User: The surface this antibody Fv covers is a patch of loops, edged by helix and strand, on a DUF192 domain-containing protein from Advenella.

Target sequence: MTAARVSVPGSAVANVALQIRGHALTAEVADTDPLRASGLMHRRTLAPDHGMLFVFPDDQQRCFWMKNTLIPLSIAFIDKHGTIVALDDMQPLSEASHCSGAQARYALEVNRGWFHRHSIRVGDNIRAVLPDSLPIARDGLPATQQ

Starting Fv: VH: QVQLVQSGAEVKKPGSSVKVSCKASGGTSLNNKVSWVRQAPGQGLEWMGWIYPFGGITNYAQKFQGRVIITADESSNTAYMELNSLKSEDTAVYYCAKEDDLVSRYESSKYIHAFAIWGQGTMVTVSS VL: DIVLTQTPLSLPVSLGDQASISCRSSQSLVDSNGNNFLHWYLQKPGQSPKLLIYKASNRFSGVPDRFSGSGSGTDFTLKISRVEAEDLGVYFCSQSIDSNGITFGAGTKLELK

Backbone model:
């Protein structure tokens, strides 16, 4: 996995290795306004055990939907401590809003059913696989792009 | 800024078909739903259906099921509406319309959900 | 289909008047997050419709602040605080709570008396 490349808006994204209850996941990182806005829109497939980690510059309730999104997805809303505060399943192309209900610093999208298949529940903690092998941006991520 | 430019007026006989085009220009490609809405002379607006161009996925209003075909050609940034088995009651101005081009996976509660961009309209007259 | 009933169908005014147009829905237009999926359009003679108000109360970009929308659930109102000549035309409400079944009101013609 190559995580060291400099991201240009609308270009290649970095990946991060995550573990949740001992299960590994490789996530594309969406940590800029353009990357978060696009998300997994227009993708036709998402590899098994792959996802997208949305990294927000602040703690707010987050609301997601499946507009322009063909892949069936599940979402986890995650607070600043790495704790899952809400889980939801989302239908392709649906314009229904799915909100965290609580403040969230991150959102993690995976193929629909991945959380259930791995017995992941609200209250579970997500950890990035730290270190020497993957550069993960810390709380010092660039200020919010307005 | 995105503009929607439609094909010119048409005169058709009952029982025939019409195909109206809607080309997006001055902005991004057709990457969001395109809807078709018609208006008979002196009447209100009537939604006919939409297409998601990137997947070719359509949804039609029940009234038009079986008679309307909405398509898109991503390479030409053009959507099409074909209405078959025309009747005099199909005489109308036909509009293509789009929701806001600024679409995001998050902050869905802030999305407009309304037709922000309209084509100029295409008059279709059905007369024997 | 969700029916939208507009009243009045014709609204004669003098320039400078306040105008008020009602839209009533056969079903609630509120989603589970409290958003009202009711929108207002103005169609001037010979022109395409133009968006004025989205989701009951939000003015679209470039719309003057003399336009305001209010209401929730099934009852909605569009107000113009001081009518100007450029405001004349036909006003339509529209709902998109069911994105697979969008509907419009019959329209309200705002015209000089």
């Amino acid at each position: 996995m190559t995580a060291a490349r400099v991201s240009v808006p609308g270009s290649a994204v970095a990946n991060v290795a995550l573990q949740i209850r001992g299960h590994a996941l490789t996530a594309e990182v969406a940590d800029t306004d353009p990357l978060r806005a696009s998300g997994l829109m227009h993708r036709r497939t998402l590899a098994p055990d792959h996802g997208m980690l949305f990294v927000f510059p602040d703690d707010q309730q987050r609301c997601f939907w499946m507009k322009n999104t063909l892949i069936p997805l599940s979402i986890a809303f995650i607070d600043k401590h790495g704790t899952i505060v809400a889980l939801d399943d989302m239908q392709p192309l649906s314009e229904a809003s799915h909100c965290s209900g609580a403040q969230a610093r991150y959102a993690l999208e995976v193929n629909r059913g991945w959380f259930h298949r791995h017995s992941i529940r609200v209250g579970d903690n997500i950890r990035a696989v730290l270190p020497d092998s993957l550069p993960i941006a810390r709380d010092g991520l660039p200020a919010t792009q307005q | 800024q995105v503009q929607l430019v439609q094909s010119g007026a048409e005169v058709k006989k009952p029982g025939s078909s019409v195909k109206v085009s809607c080309k997006a220009s001055g902005g991004t490609s057709l990457n969001n739903k395109v809807s078709w809405v018609r208006q008979a002379p002196g009447q209100g607006l009537e939604w006919m259906g939409w297409i998601y161009p990137f997947g070719g996925i359509t949804n039609y209003a029940q009234k038009f099921q079986g008679r309307v075909i909405i398509t898109a050609d991503e390479s030409s940034n053009t959507a099409y509406m074909e209405l078959n088995s025309l009747k005099s009651e199909d005489t109308a101005v036909y509009y293509c319309a789009k929701e806001d081009d600024l679409v995001s996976r998050y902050e869905s509660s802030k999305y407009i959900h309304a037709f922000a961009i309209w084509g100029q309209g295409t008059m279709v007259t059905v007369s024997s | 289909d969700i029916v939208l009933t507009q009243t009045p169908l014709s609204l004669p005014v003098s320039l400078g008047d306040q105008a008020s147009i009602s839209c009533r829905s056969s079903q609630s237009l509120v989603d589970s997050n409290g958003n009202n999926f009711l929108h207002w359009y103005l169609q001037k003679p010979g022109q395409s419709p133009k968006l004025l108000i989205y989701k009951a109360s939000n003015r679209f970009s470039g719309v003057p602040d003399r336009f305001s929308g209010s209401g929730s659930g099934t009852d909605f109102t569009l107000k113009i605080s001081r009518v100007e000549a450029e405001d004349l035309g036909v006003y339509f409400c529209s709902q998109s709570i069911d994105s697979n079944g969008i509907t419009f009101g019959a329209g309200t013609k705002l015209e000089l008396k």

How do they meet?

Advisor: Numbering each chain sequentially, heavy-chain CDR-H3 lies along target Cys63 to Lys67, with its Arg105 salt-bridging target Glu109. CDR-H1 and CDR-H2 cover the area around target His42, Asn68 and Leu93. All structures and binding effects here are computed, not measured.

User: Pick the right word for predicted binding with heavy-chain Y52S+S109T: stronger or weaker?

Advisor: Weaker. In CDR-H2, Tyr52 packs against target Asn68 and Leu93 and hydrogen-bonds to Glu95, while CDR-H3 Ser109 only grazes target Cys63 and Ser97. Losing the ring is a plausible cause, but the edits come together, and this candidate cannot be placed reliably enough to read new contacts.

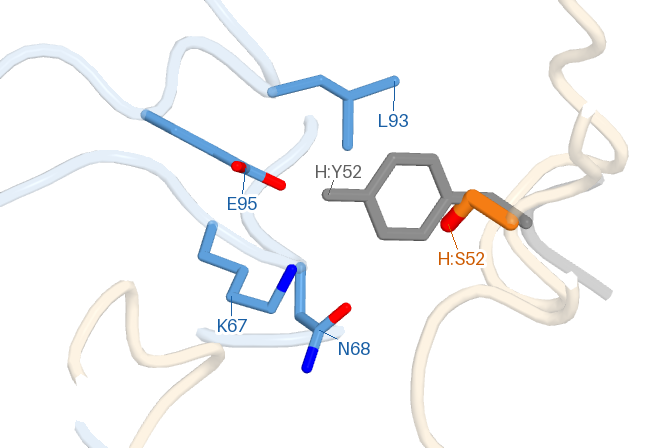
Heavy-chain Y52S, overlaid on the parent's pose near target Asn68, Leu93 and Glu95, with the old side chain gray, the new orange and target residues blue. Throughout, dashed lines are the polar contacts of just the one model drawn; some don't hold up in repeat predictions, and the text doesn't count them.

User: Quick check on heavy-chain V103Y: predicted gain, loss or wash?

Advisor: A wash. CDR-H3 Val103 rests on target Met41 and Lys67. Tyrosine keeps Met41 and hydrogen-bonds to His42, but leaves Lys67, which also loses its salt bridge with heavy-chain Glu99. The changes appear to cancel, and the parent sequence stays.

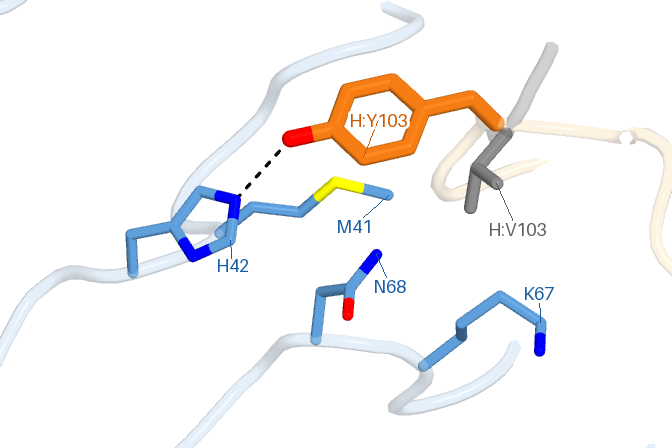
Heavy-chain V103Y beside target Met41, His42 and Lys67.

User: Categorise heavy-chain Y52V+F54L: predicted to enhance affinity, reduce it or leave it alone?

Advisor: Predicted to reduce it. Valine hardly reaches target Asn68 and Leu93 and cannot hydrogen-bond to Glu95. Leucine keeps CDR-H2 Phe54's packing on target His42, Asn68 and Leu70, but loses Leu93 and a backbone hydrogen bond to Arg44. Both edits strip cover from Leu93, so this candidate cannot apportion blame.

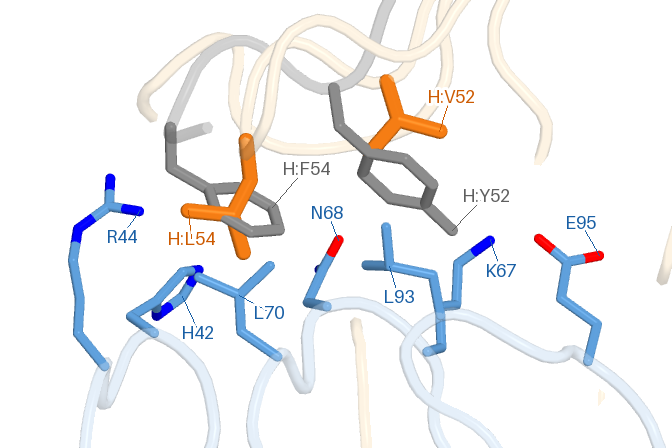
Heavy-chain Y52V+F54L among target His42, Asn68, Leu70 and Leu93.

User: Is heavy-chain E107F+S109M modelled as a stronger binder than the parent sequence, or a weaker one?

Advisor: A much weaker one. CDR-H3 Glu107 pairs backbone to backbone with target Cys63, and Ser109 sits at the fringe. Two bulky hydrophobic replacements might disturb that pairing, but no dependable pose emerges to show it.

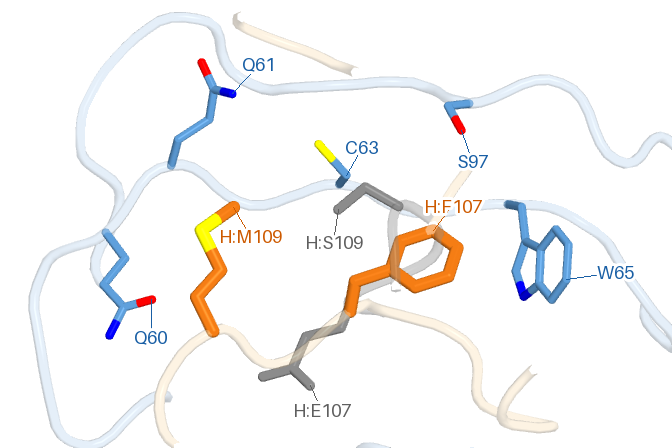
Heavy-chain E107F+S109M near target Cys63, Trp65 and Ser97.

User: Stronger or weaker for heavy-chain N31G?

Advisor: Weaker, as predicted here. CDR-H1 Asn31 makes backbone hydrogen bonds with target His42 and Asn68. Glycine only brushes them, and heavy-chain Asn32 loses its hydrogen bond to target Lys67. Removing the side chain may loosen the loop enough to cost even backbone contacts.

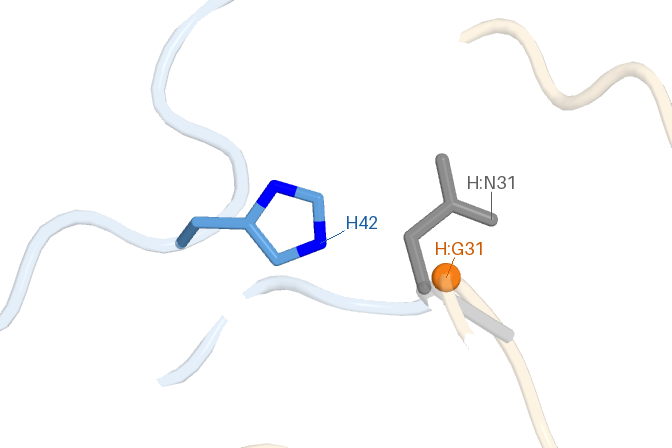
Heavy-chain N31G next to target His42.

User: Gain, loss or wash for heavy-chain S108P?

Advisor: A large predicted gain. CDR-H3 Ser108 pairs with the backbone of target Cys63, packs on Trp65 and hydrogen-bonds to Ser97. Proline, lacking both an amide hydrogen and a hydroxyl, gives up those bonds and lies against Cys63 and Trp65. Heavy-chain Asn31 also gains packing on target His42. Proline's rigid ring probably fits this nonpolar spot and steadies the loop. This candidate becomes the parent sequence.

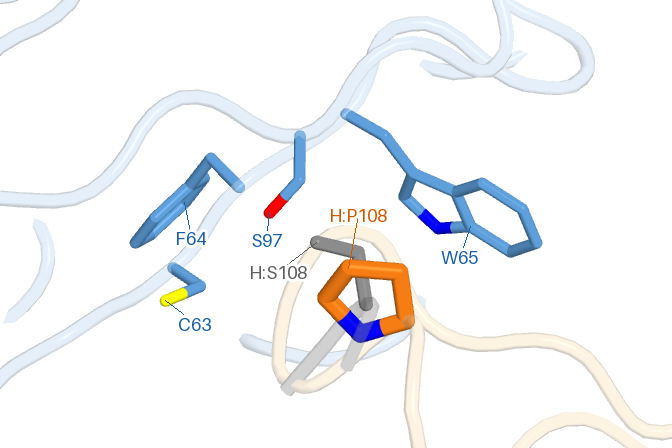
Heavy-chain S108P against target Cys63, Trp65 and Ser97.

User: How would you class the affinity effect of heavy-chain N31D+P108A?

Advisor: Affinity-reducing, in the prediction. Aspartate keeps Asn31's contacts with target His42. Alanine holds target Trp65 but loses Cys63, and heavy-chain Glu107 loses its backbone pairing there too. That fits proline organising the loop, though the added charge could also contribute.

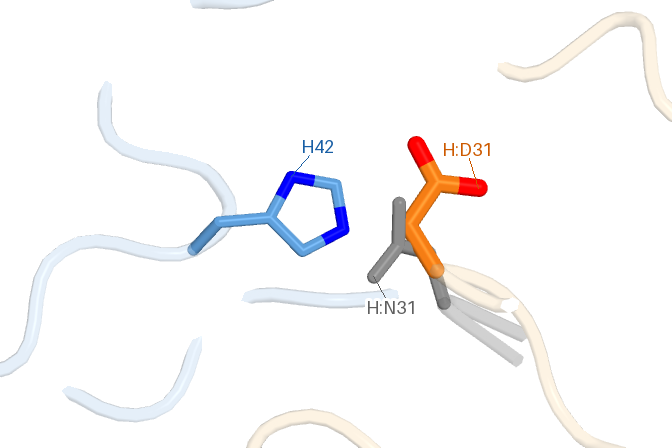
Heavy-chain N31D next to target His42.

User: Which describes heavy-chain N31S+Y106L, a stronger binder or a weaker one?

Advisor: A weaker one, computationally. Serine loses Asn31's hydrogen bond and packing with target His42. Leucine meets the same target residues as CDR-H3 Tyr106, namely Arg36, Phe56 and Phe64, though it may fill that aromatic site less well. Neither edit is isolated.

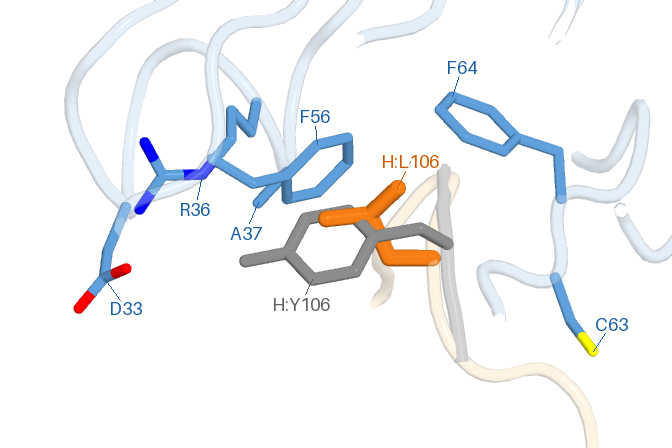
Heavy-chain Y106L among target Arg36, Phe56 and Phe64.

User: And the word for heavy-chain F54V, stronger or weaker?

Advisor: Neither; predicted binding is about equal. Valine keeps target His42 and Leu70 while giving up Asn68, Leu93 and the backbone bond to Arg44. A small hydrophobic group apparently suffices, which casts suspicion on the Tyr52 edit in Y52V+F54L. The parent sequence keeps Phe54.

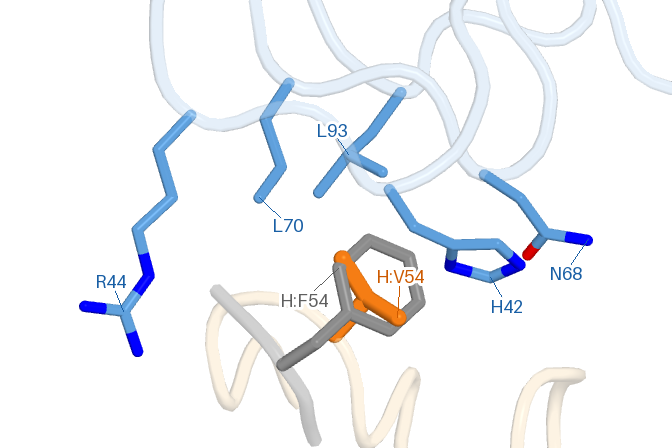
Heavy-chain F54V among target His42, Asn68, Leu70 and Leu93.

User: Heavy-chain Y111L: gain, loss or wash?

Advisor: A large predicted loss. CDR-H3 Tyr111 spans target Trp65 and Lys67, whereas leucine reaches only Trp65. A salt bridge from heavy-chain Glu74 to target Arg44 also goes. A broad aromatic face likely suits lying against both a tryptophan and a lysine.

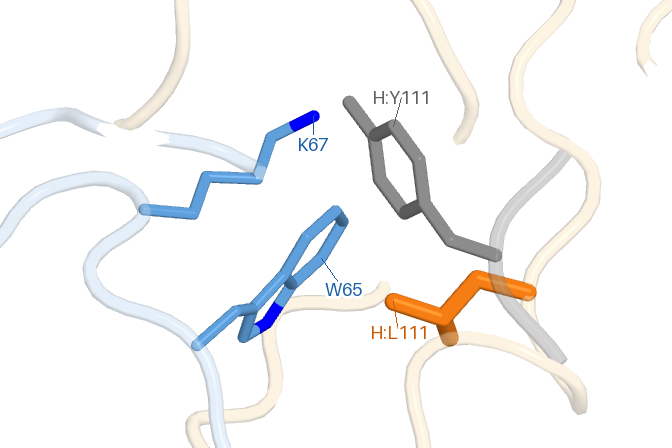
Heavy-chain Y111L beside target Trp65 and Lys67.

User: Which affinity category fits heavy-chain P108I+Y111L?

Advisor: Predicted affinity-reducing. Leucine again misses target Lys67, and isoleucine makes no lasting contact where proline meets Cys63 and Trp65. The drop is milder than with Y111L alone. New packing of heavy-chain Tyr52 on target Lys67 and Glu95 may compensate, but the contacts do not settle why.

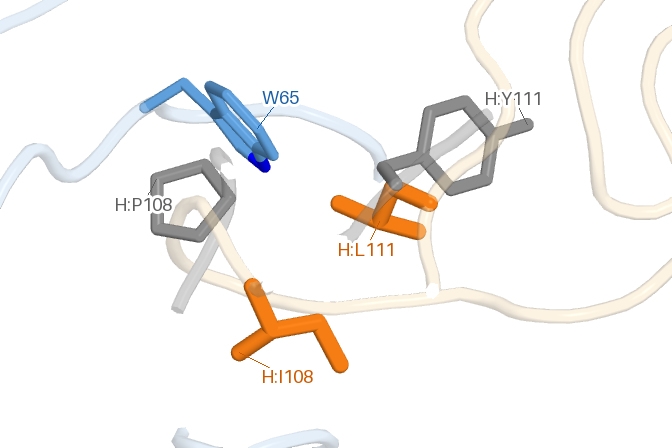
Heavy-chain P108I+Y111L near target Trp65, with the old binder overlaid on the new pose.

User: Does heavy-chain Y52A+F54I make a stronger binder than the parent sequence, or a weaker one?

Advisor: A far weaker one, by the prediction. Alanine loses Tyr52's hold on target Leu93 and Glu95, while isoleucine keeps His42, Asn68 and Leu70 but not Leu93 or Arg44. Heavy-chain Ile57 also leaves Leu93, and heavy-chain Lys33 loses its salt bridge to Glu95. Since valine is tolerated at 54, the missing tyrosine is the likelier cause.

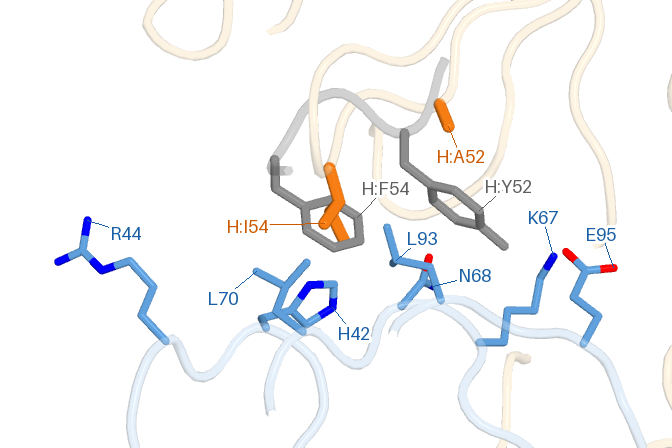
Heavy-chain Y52A+F54I among target His42, Asn68, Leu93 and Glu95.

User: Pick one for heavy-chain L102N+H113S: stronger or weaker?

Advisor: Stronger predicted binding. CDR-H3 position 102 has no persistent target contact as leucine or asparagine, and serine gives up His113's packing on target Trp65. However, light-chain Asn33 gains a hydrogen bond to target Ser97. The benefit may be indirect, through how the loops settle, and neither edit can take sole credit. Both enter the parent sequence.

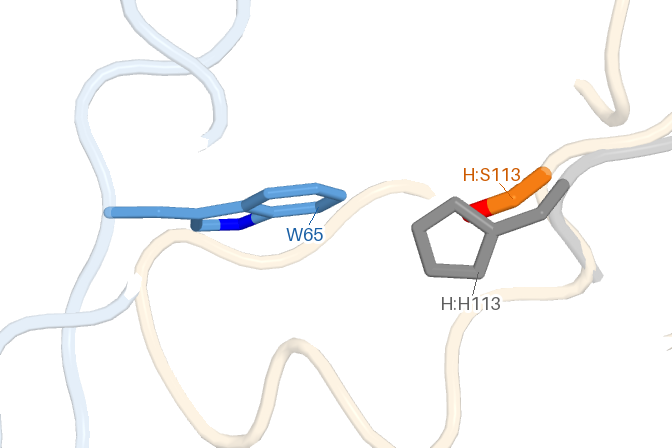
Heavy-chain H113S beside target Trp65.

User: Quick check on heavy-chain Y52N: gain, loss or wash?

Advisor: A large predicted loss. In this parent, Tyr52 packs on target Asn68 and Leu93. Asparagine offers a hydrogen bond to Asn68 instead, and the new light-chain bond to target Ser97 disappears. This candidate isolates position 52, and suggests that a small polar group cannot replace the ring's packing.

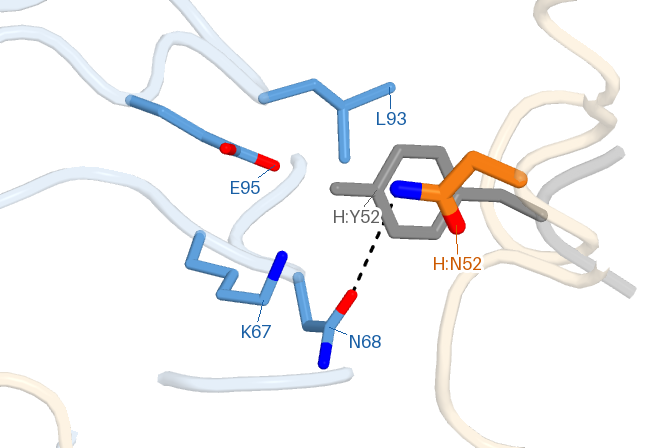
Heavy-chain Y52N near target Asn68, Leu93 and Glu95.

User: Categorise heavy-chain N31K by its effect on affinity.

Advisor: Predicted affinity-enhancing. Lysine keeps Asn31's packing on target His42 but drops its backbone bonds to His42 and Asn68. Heavy-chain Asn32 now hydrogen-bonds to both, and heavy-chain Phe54 gains packing on target Arg43. Unlike glycine or serine, the long side chain stays against His42, perhaps letting its neighbours settle better. The edit joins the parent sequence.

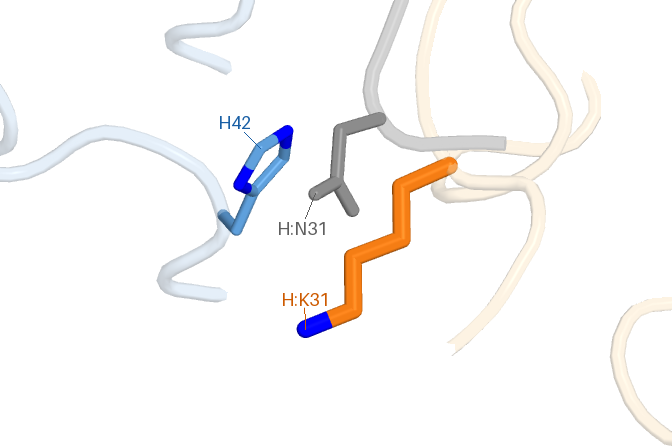
Heavy-chain N31K against target His42.

User: Is heavy-chain F54D+P108W a stronger binder or a weaker one?

Advisor: A much weaker one, as modelled. Aspartate salt-bridges target Arg44 but abandons Phe54's packing on His42, Arg43, Arg44 and Leu70. Tryptophan keeps proline's contacts with target Cys63 and Trp65 and adds Ser97, yet lacks its backbone constraint. Either edit could be responsible, and the new contacts do not make up the loss.

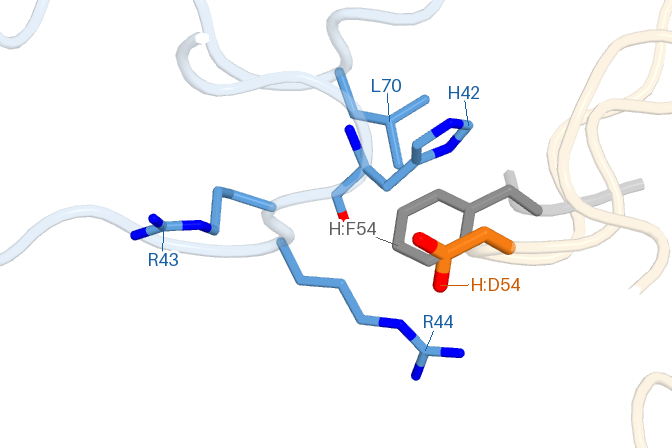
Heavy-chain F54D near target His42, Arg43, Arg44 and Leu70.

User: Which design comes out best overall?

Advisor: The one carrying heavy-chain N31K+L102N+S108P+H113S. It is predicted to bind far better than the start, with a confidently modelled interface.

Its sequence: VH: QVQLVQSGAEVKKPGSSVKVSCKASGGTSLKNKVSWVRQAPGQGLEWMGWIYPFGGITNYAQKFQGRVIITADESSNTAYMELNSLKSEDTAVYYCAKEDDNVSRYEPSKYISAFAIWGQGTMVTVSS VL: DIVLTQTPLSLPVSLGDQASISCRSSQSLVDSNGNNFLHWYLQKPGQSPKLLIYKASNRFSGVPDRFSGSGSGTDFTLKISRVEAEDLGVYFCSQSIDSNGITFGAGTKLELK

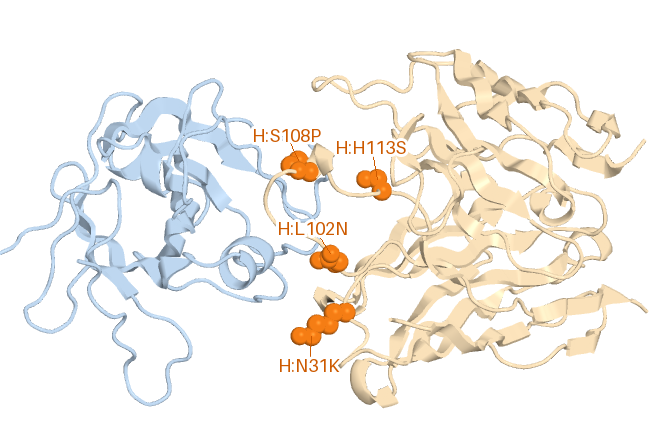
The final complex, with the target pale blue, the binder pale orange and side chains that differ from the start as orange spheres.

User: So what does this target want from a binder?

Advisor: The predictions favor a heavy-chain CDR-H3 held along target Cys63 to Lys67, with proline at 108 against Cys63 and Trp65, and tyrosine at 111 across Trp65 and Lys67. Heavy-chain Arg105, with its backbone bonds and salt bridge to target Glu109, looks central but is never varied. Tyr106 and Glu107 remain, though they are only changed in pairs.

In CDR-H2, they favor tyrosine at 52 over target Asn68 and Leu93, and a hydrophobic side chain at 54, where valine does about as well as phenylalanine. In CDR-H1, lysine at 31 is preferred against target His42. Heavy-chain 103 accepts valine or tyrosine, and Asn102 with Ser113 helps as a pair.

They disfavor shrinking heavy-chain Tyr52 or Tyr111 and placing glycine at 31. Evidence from paired edits also cautions against replacing Pro108, putting aspartate at 54, or adding hydrophobic bulk at 107 and 109. On this surface, a new hydrogen bond or salt bridge is not predicted to be a dependable substitute for close packing.